Q: The target is a thioesterase domain-containing protein, possibly just one domain of it: MRPTPPGPERFPAWTEEKLRIADTDLNGHINNGAIGALFEAGRGELLTEIAGLPQARAVAIALARVEIDYLRELHYPGRVRIGTFVARIGGSSFALQQGLFAGEACHAAALSVMVALDRETRRATAVPPALRAALERLQPP

The starting binder is a nanobody: QLQLVESGGGLVQAGGSMRLSCAASRNLDLYYVGWHRQAPGKQRELVAKITYGGTKYADSVKGRFTISRDNTKNTVYLQMNSLKVEDTAVYYCAAVDRETYEWYWGQGTQVTVSS

The predicted pose of the binder on its target:
């Protein structure tokens, strides 16, 4: 049985993006690399805001893993919405769940694991309290 | 490390125009880039940023300000039209590392809009 992607109601955070002709193959389909870049745009919008918090400045946040499910073909032109929620929060890591939507249809889903790193040593370090609080507000109800 | 230097600020009459430049020491393709501003006694706020699919603006500047970039010169611009006294602030160029989300700031350039 294939897992069902999360519905749009699960996502507290959204990023809108326009599809680009440069992201298409010769048949007008958005390529898999571009799907990855769209999920990155969603993570980027969320994480740049969170990383600007005073206590979060002591850490860098690095992507350790991305898993993408390609569910439906995506065609240029158009707009998409990338939903993001925090799926879990560990001691030095947290997971982001994302959905890529065109209208009401989910075209792809991603799970990303992010790691907090000490900026000087570049080793994994505890998620600071301000960052943890911000991430908790982005978990689904 | 990435260095950002703003220029182009100064004194301008209300209704006028001004273009700010931000010269970067490295190629900006690996960064999220934008402009922020801080008016006296207020918190620093986002003015404009470049996104995957285009640009986004604060409501207070939408339709009057335009962010752009020239990758051959490693430079980000902010074109400011129809300036208002309320636009008086120190304007900061900002970049955020796309891989680590570390913030880099310029030292700022003063924009003063006189009535």
């Amino acid at each position: 049985m294939r897992p069902t992607p999360p519905g749009p109601e699960r996502f507290p955070a959204w990023t809108e993006e326009k599809l680009r002709i440069a992201d298409t193959d010769l048949n007008g389909h958005i390529n898999n690399g571009a799907i990855g870049a769209l999920f990155e745009a969603g993570r980027g919008e969320l994480l740049t805001e969170i990383a600007g918090l005073p206590q979060a400045r002591a850490v860098a946040i690095a992507l350790a893993r991305v898993e993408i499910d390609y569910l439906r073909e995506l065609h240029y032109p158009g707009r998409v919405r990338i939903g993001t929620f925090v799926a879990r929060i560990g001691g030095s890591s947290f997971a982001l769940q994302q959905g890529l939507f065109a209208g009401e249809a989910c075209h792809a889903a991603a799970l990303s694991v992010m790691v907090a790193l000490d900026r000087e040593t570049r080793r994994a370090t505890a998620v600071p309290p301000a960052l943890r609080a911000a991430l908790e507000r982005l978990q689904p109800p | 490390q990435l260095q950002l230097v703003e220029s182009g600020g100064g004194l301008v009459q209300a209704g006028g125009s001004m273009r700010l430049s931000c010269a970067a020491s490295r190629n900006l393709d690996l960064y999220y880039v934008g402009w922020h501003r801080q008016a006296p006694g207020k918190q620093r706020e986002l003015v404009a940023k470049i996104t995957y699919g285009g640009t986004k603006y604060a409501d207070s500047v939408k339709g009057r300000f335009t962010i752009s970039r020239d990758n051959t010169k490693n430079t980000v611009y902010l074109q400011m039209n129809s300036l208002k006294v309320e636009d008086t602030a120190v304007y900061y160029c900002a970049a955020v590392d796309r891989e680590t989300y570390e913030w880099y700031w310029g030292q700022g350039t003063q924009v003063t809009v006189s009535s």

How does it sit?

A: All structures and outcomes here are computed predictions, untested by experiment. Numbering is sequential along each chain, with no antibody scheme.

The binder's CDR3 loop lies against target L47, T48, A60 and I61, with salt bridges from binder R98 to target E40 and from binder E102 to target R119 and R122. In CDR2, K49 and K56 pair with target E45, while Y52 hydrogen-bonds to target R20 and D23. In CDR1, Y32 rests on target G44 and T48.

Q: The first trial is R to K at position 98, in CDR3. Is that a gain, a loss or neutral for binding?

A: Neutral, as predicted, so the starting design remains the parent, the best design so far. Arginine's salt bridge with target E40 gives way to a marginal lysine contact, which suggests that this bridge contributes little here.

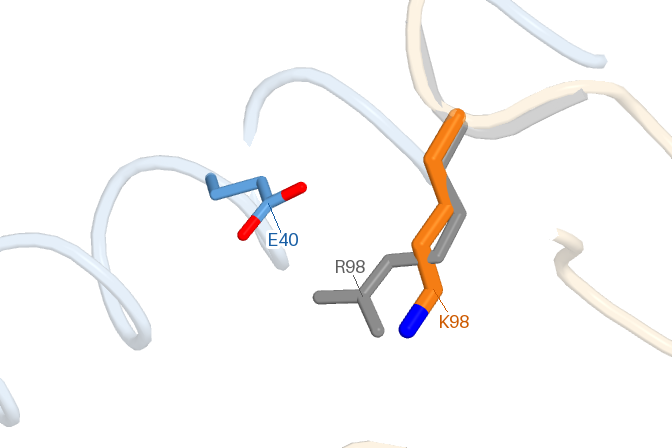
R to K at position 98, with the old side chain gray, the new one orange and target E40 blue. In every panel, a dashed line is a polar contact in that particular model; some don't hold up in repeat predictions, and the text doesn't count them.

Q: Does T to P at position 100, in CDR3, leave less affinity than the parent has?

A: No, it is predicted to hold more, and becomes the parent. Threonine makes a backbone hydrogen bond with target I61. Proline instead nestles against target A60, A62 and L117, and binder Y101 takes over the bond to I61. The ring may suit this nonpolar strand surface and steady the loop, outweighing packing lost by binder Y32 and Y52.

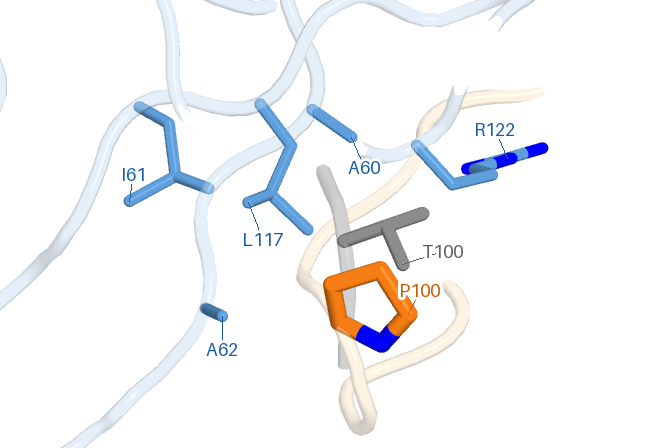
T to P at position 100, beside target A60, I61, A62 and L117.

Q: Does W to F at position 103, in CDR3, undermine what the parent does well?

A: Yes, it undermines predicted binding. Tryptophan covers target L47, T48, A51, G52 and I61, with hydrogen bonds to T48 and R57. Phenylalanine keeps only the packing against L47, A51 and I61, probably because it is smaller and lacks a ring NH.

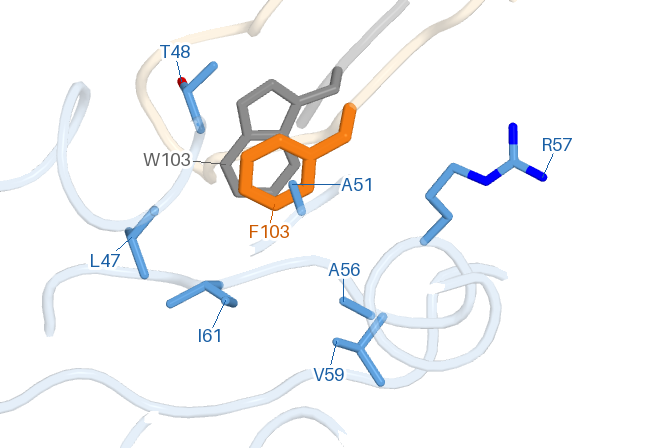
W to F at position 103, among target L47, T48, A51, R57 and I61.

Q: How would you label Y to D at position 52, in CDR2: gain, loss or neutral?

A: A predicted loss. Tyrosine lies against target R20, A37 and L38 and hydrogen-bonds to R20 and D23. Aspartate only grazes target E17 and A41, and binder R98 loses its salt bridge. A short acid seems a poor substitute for a ring between acidic neighbours.

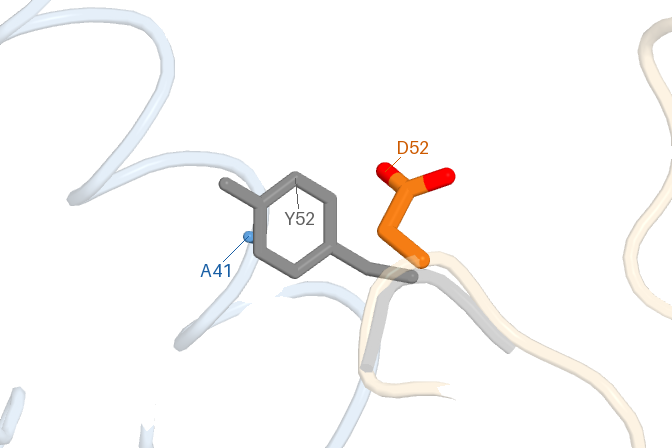
Y to D at position 52, near target A41, with the old binder laid onto the new pose.

Q: With E to M at position 99, in CDR3, does the binder retain less affinity?

A: No, it is expected to retain about the same, and the parent stays. Neither side chain makes a lasting contact with the target, which may be why removing the charge matters so little.

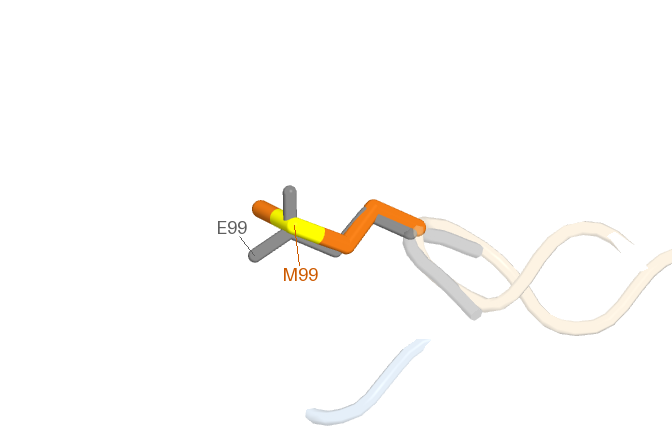
E to M at position 99, with no target residue near enough to draw.

Q: Does G to E at position 53, in CDR2, weaken the parent's hold?

A: Yes, severely, in the prediction. Glycine's backbone hydrogen-bonds to target E17. Glutamate loses that bond and presses its own negative charge close to E17, so repulsion is the likely cause.

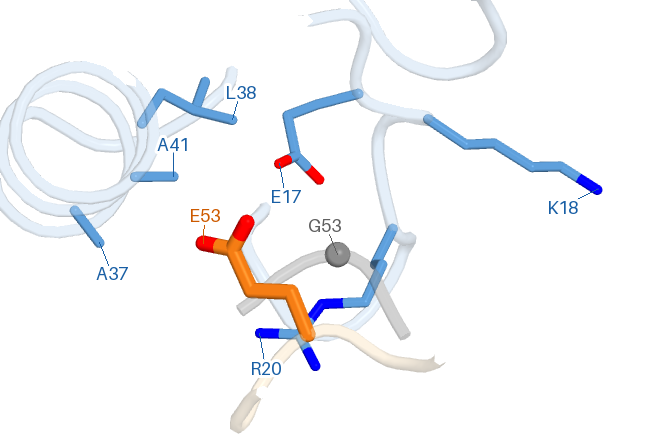
G to E at position 53, beside target E17, K18 and R20.

Q: Is W to Q at position 103 a gain, a loss or neutral?

A: A large predicted loss. Glutamine touches target A51 and makes hydrogen bonds involving A51 and R119, but gives up tryptophan's packing against target L47, T48, G52 and I61. Together with phenylalanine's milder loss, this suggests that the site needs a broad hydrophobic face.

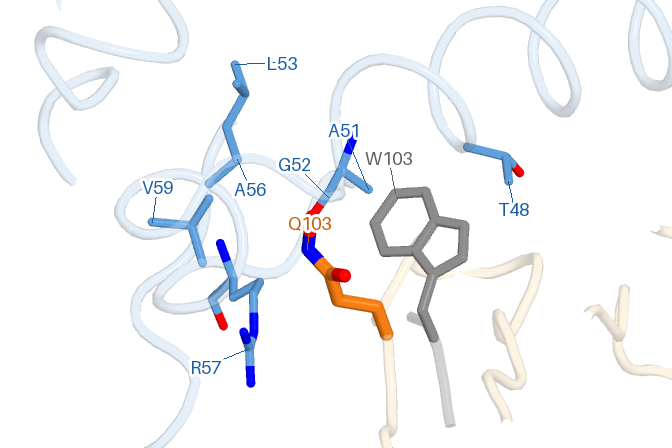
W to Q at position 103, near target T48, A51, G52 and R57.

Q: Does E to R at position 102, in CDR3, retain less affinity than the parent?

A: Yes, its computed affinity is lower. Both residues touch target A60, but glutamate forms salt bridges with target R119 and R122, whereas arginine brings a positive charge close to R122. Attraction apparently turns into repulsion.

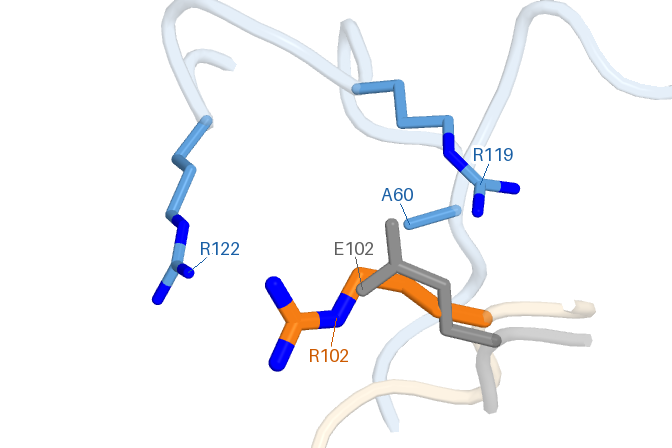
E to R at position 102, with target A60, R119 and R122.

Q: Does K to V at position 49, in CDR2, undercut the parent?

A: Yes, modelled binding is weaker. Valine touches target T48 but cannot replace lysine's salt bridge with target E45. Binder Y52 also loses its hydrogen bond to target D23, so the cost may extend beyond the missing charge pair.

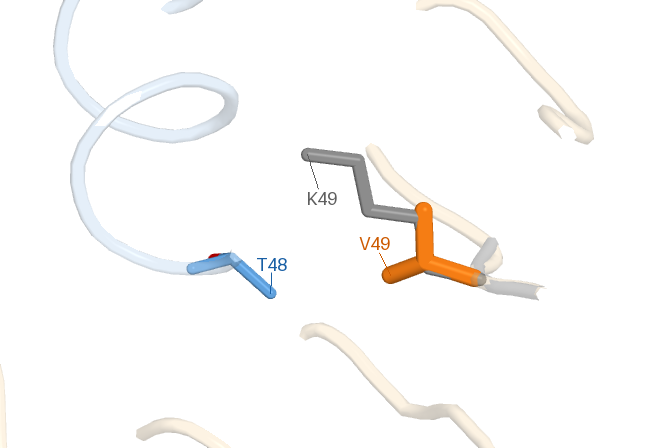
K to V at position 49, near target T48, with the old binder laid onto the new pose.

Q: Gain, loss or neutral for G to D at position 53?

A: A large predicted loss. Glycine bonds to target E17 through its backbone, but the aspartate variant cannot be placed reliably on the target, so its contacts are unknown. Repulsion from E17 is plausible by analogy with glutamate.

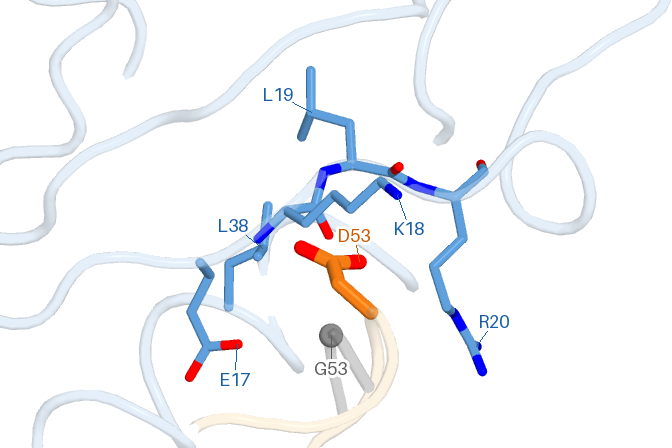
G to D at position 53, with the variant laid onto the earlier pose beside target E17, K18 and R20.

Q: Does Y to W at position 32, in CDR1, leave the binder with less affinity?

A: No, it is predicted to hold more, and the mutation joins P100 in the parent. Tyrosine by now only brushes target E40, while tryptophan lies across target E40, A41 and G44. The small alanine and glycine probably leave a flat stretch of helix that a wider ring can cover.

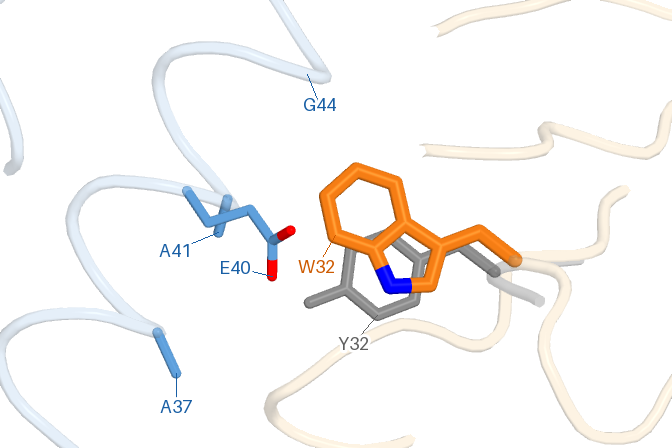
Y to W at position 32, beside target A37, E40, A41 and G44.

Q: Does Y to F at position 101, in CDR3, undermine this parent?

A: No, it builds on it in the prediction and is carried forward. Phenylalanine keeps tyrosine's packing against target G44, L47, I61 and M114 and the backbone bond with I61, and adds target E40 and R43. Dropping the hydroxyl may let the ring settle more snugly into a largely nonpolar site.

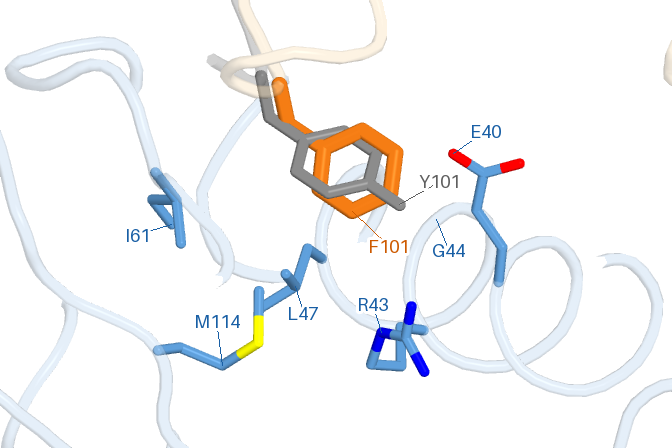
Y to F at position 101, among target E40, R43, G44, L47, I61 and M114.

Q: Which label fits F to H at position 101: gain, loss or neutral?

A: Loss, as modelled. Histidine preserves the backbone bond with target I61 but none of phenylalanine's packing. A smaller, more polar ring seems ill suited to target L47, I61 and M114.

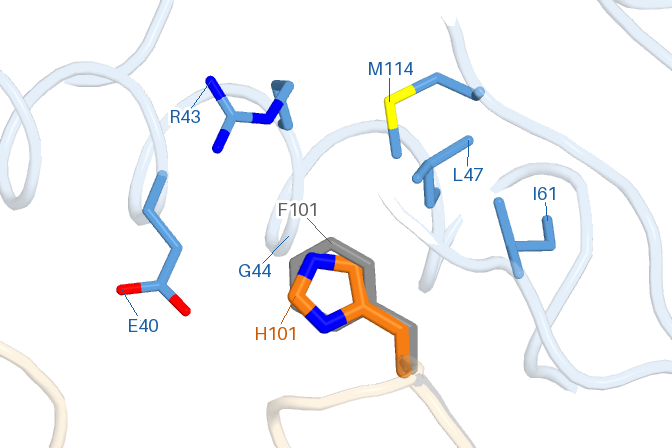
F to H at position 101, among target E40, R43, G44, L47, I61 and M114.

Q: Is less affinity retained with T to R at position 51, in CDR2?

A: Yes, far less is predicted. Threonine only grazes target E17, and arginine only grazes target A41, so the direct contacts don't explain it. The cause may be a wider shift: binder W32 and Y52 lose contacts, while binder K49 and K56 gain salt bridges with target E49.

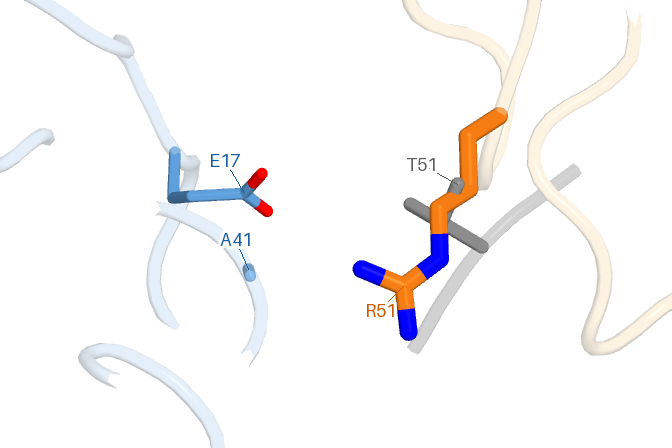
T to R at position 51, with target E17 and A41.

Q: Does W to H at position 32 erode what the parent does well?

A: Yes, predicted binding falls sharply. Tryptophan spans target E40, A41 and G44, whereas histidine finds no stable contact. The order of tryptophan, tyrosine and histidine fits a need for a large ring to reach this helix.

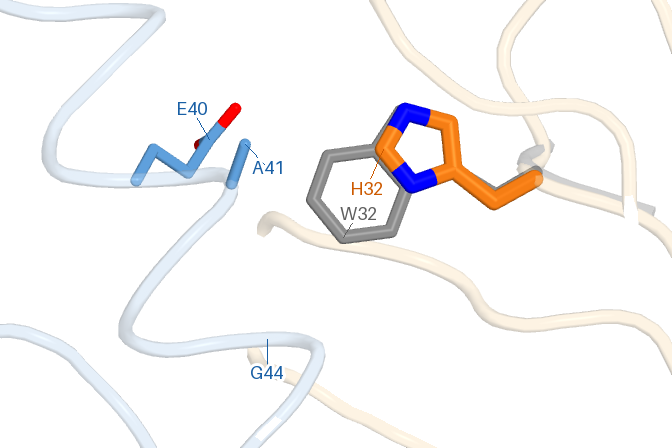
W to H at position 32, beside target E40, A41 and G44.

Q: Would you call G to Y at position 53 a gain, a loss or neutral?

A: Neutral by prediction, so the parent keeps glycine, which now scarcely touches target E17. Tyrosine lies against target E17, R20, A37 and L38 and hydrogen-bonds to target D23 and the backbone of A34, while binder F101 loses contact with target E40. The contacts don't explain the lack of benefit. Still, tolerance of a large ring suggests that the acids suffer here from charge more than size.

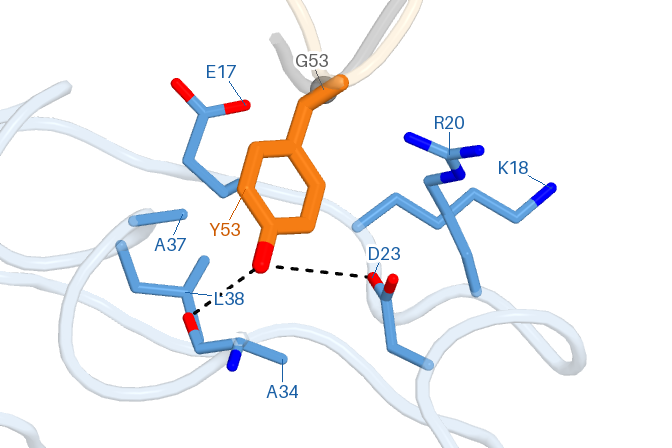
G to Y at position 53, among target E17, R20, D23, A34, A37 and L38.

Q: Does P to I at position 100 retain less affinity than the parent?

A: Yes, much less, as computed. Proline sits against target A60, A62 and L117, while isoleucine merely skims target A60, I61 and R122. Binder W32 and F101 also lose some packing. Since both threonine and isoleucine fall short, proline's shape and backbone constraint probably matter more than hydrophobicity alone.

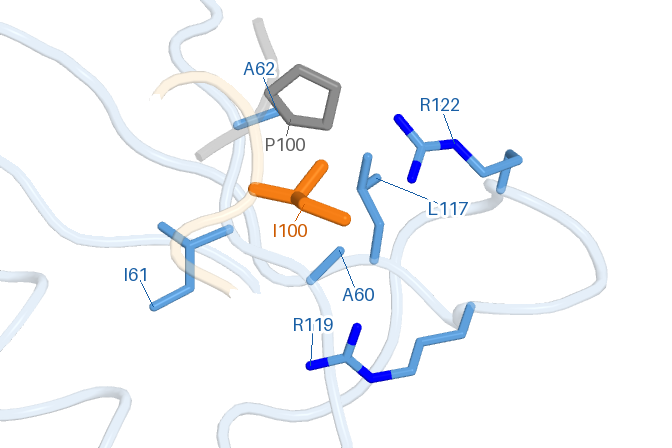
P to I at position 100, near target A60, I61, A62, L117 and R122.

Q: Which design is best overall?

A: The one combining T to P at position 100, Y to W at position 32 and Y to F at position 101: QLQLVESGGGLVQAGGSMRLSCAASRNLDLYWVGWHRQAPGKQRELVAKITYGGTKYADSVKGRFTISRDNTKNTVYLQMNSLKVEDTAVYYCAAVDREPFEWYWGQGTQVTVSS

It is predicted to bind far better than the starting design, and its interface is modelled with confidence.

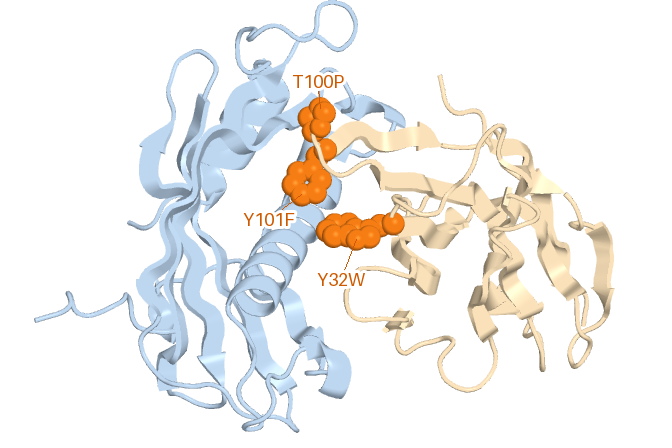
The whole final complex, with the target pale blue, the binder pale orange and the side chains that differ from the start as orange spheres.

Q: What does this target want from a binder?

A: The predictions favor aromatic packing along the target helix from E40 to G52 and the neighbouring strand around I61. On the binder, that means tryptophan at 32 and 103 and phenylalanine at 101, whose backbone also bonds to that strand, with proline at 100 beside it.

Around this core they favor binder Y52 against target R20 and A37, and matched charges: binder K49 facing target E45, and binder E102 facing target R122. There is some latitude, since lysine at 98, methionine at 99 and tyrosine at 53 each change little.

They disfavor smaller or more polar side chains at binder positions 32, 101 and 103, giving up proline at 100 or lysine at 49, arginine at 51 or 102, and acids at 52 or 53, near target E17.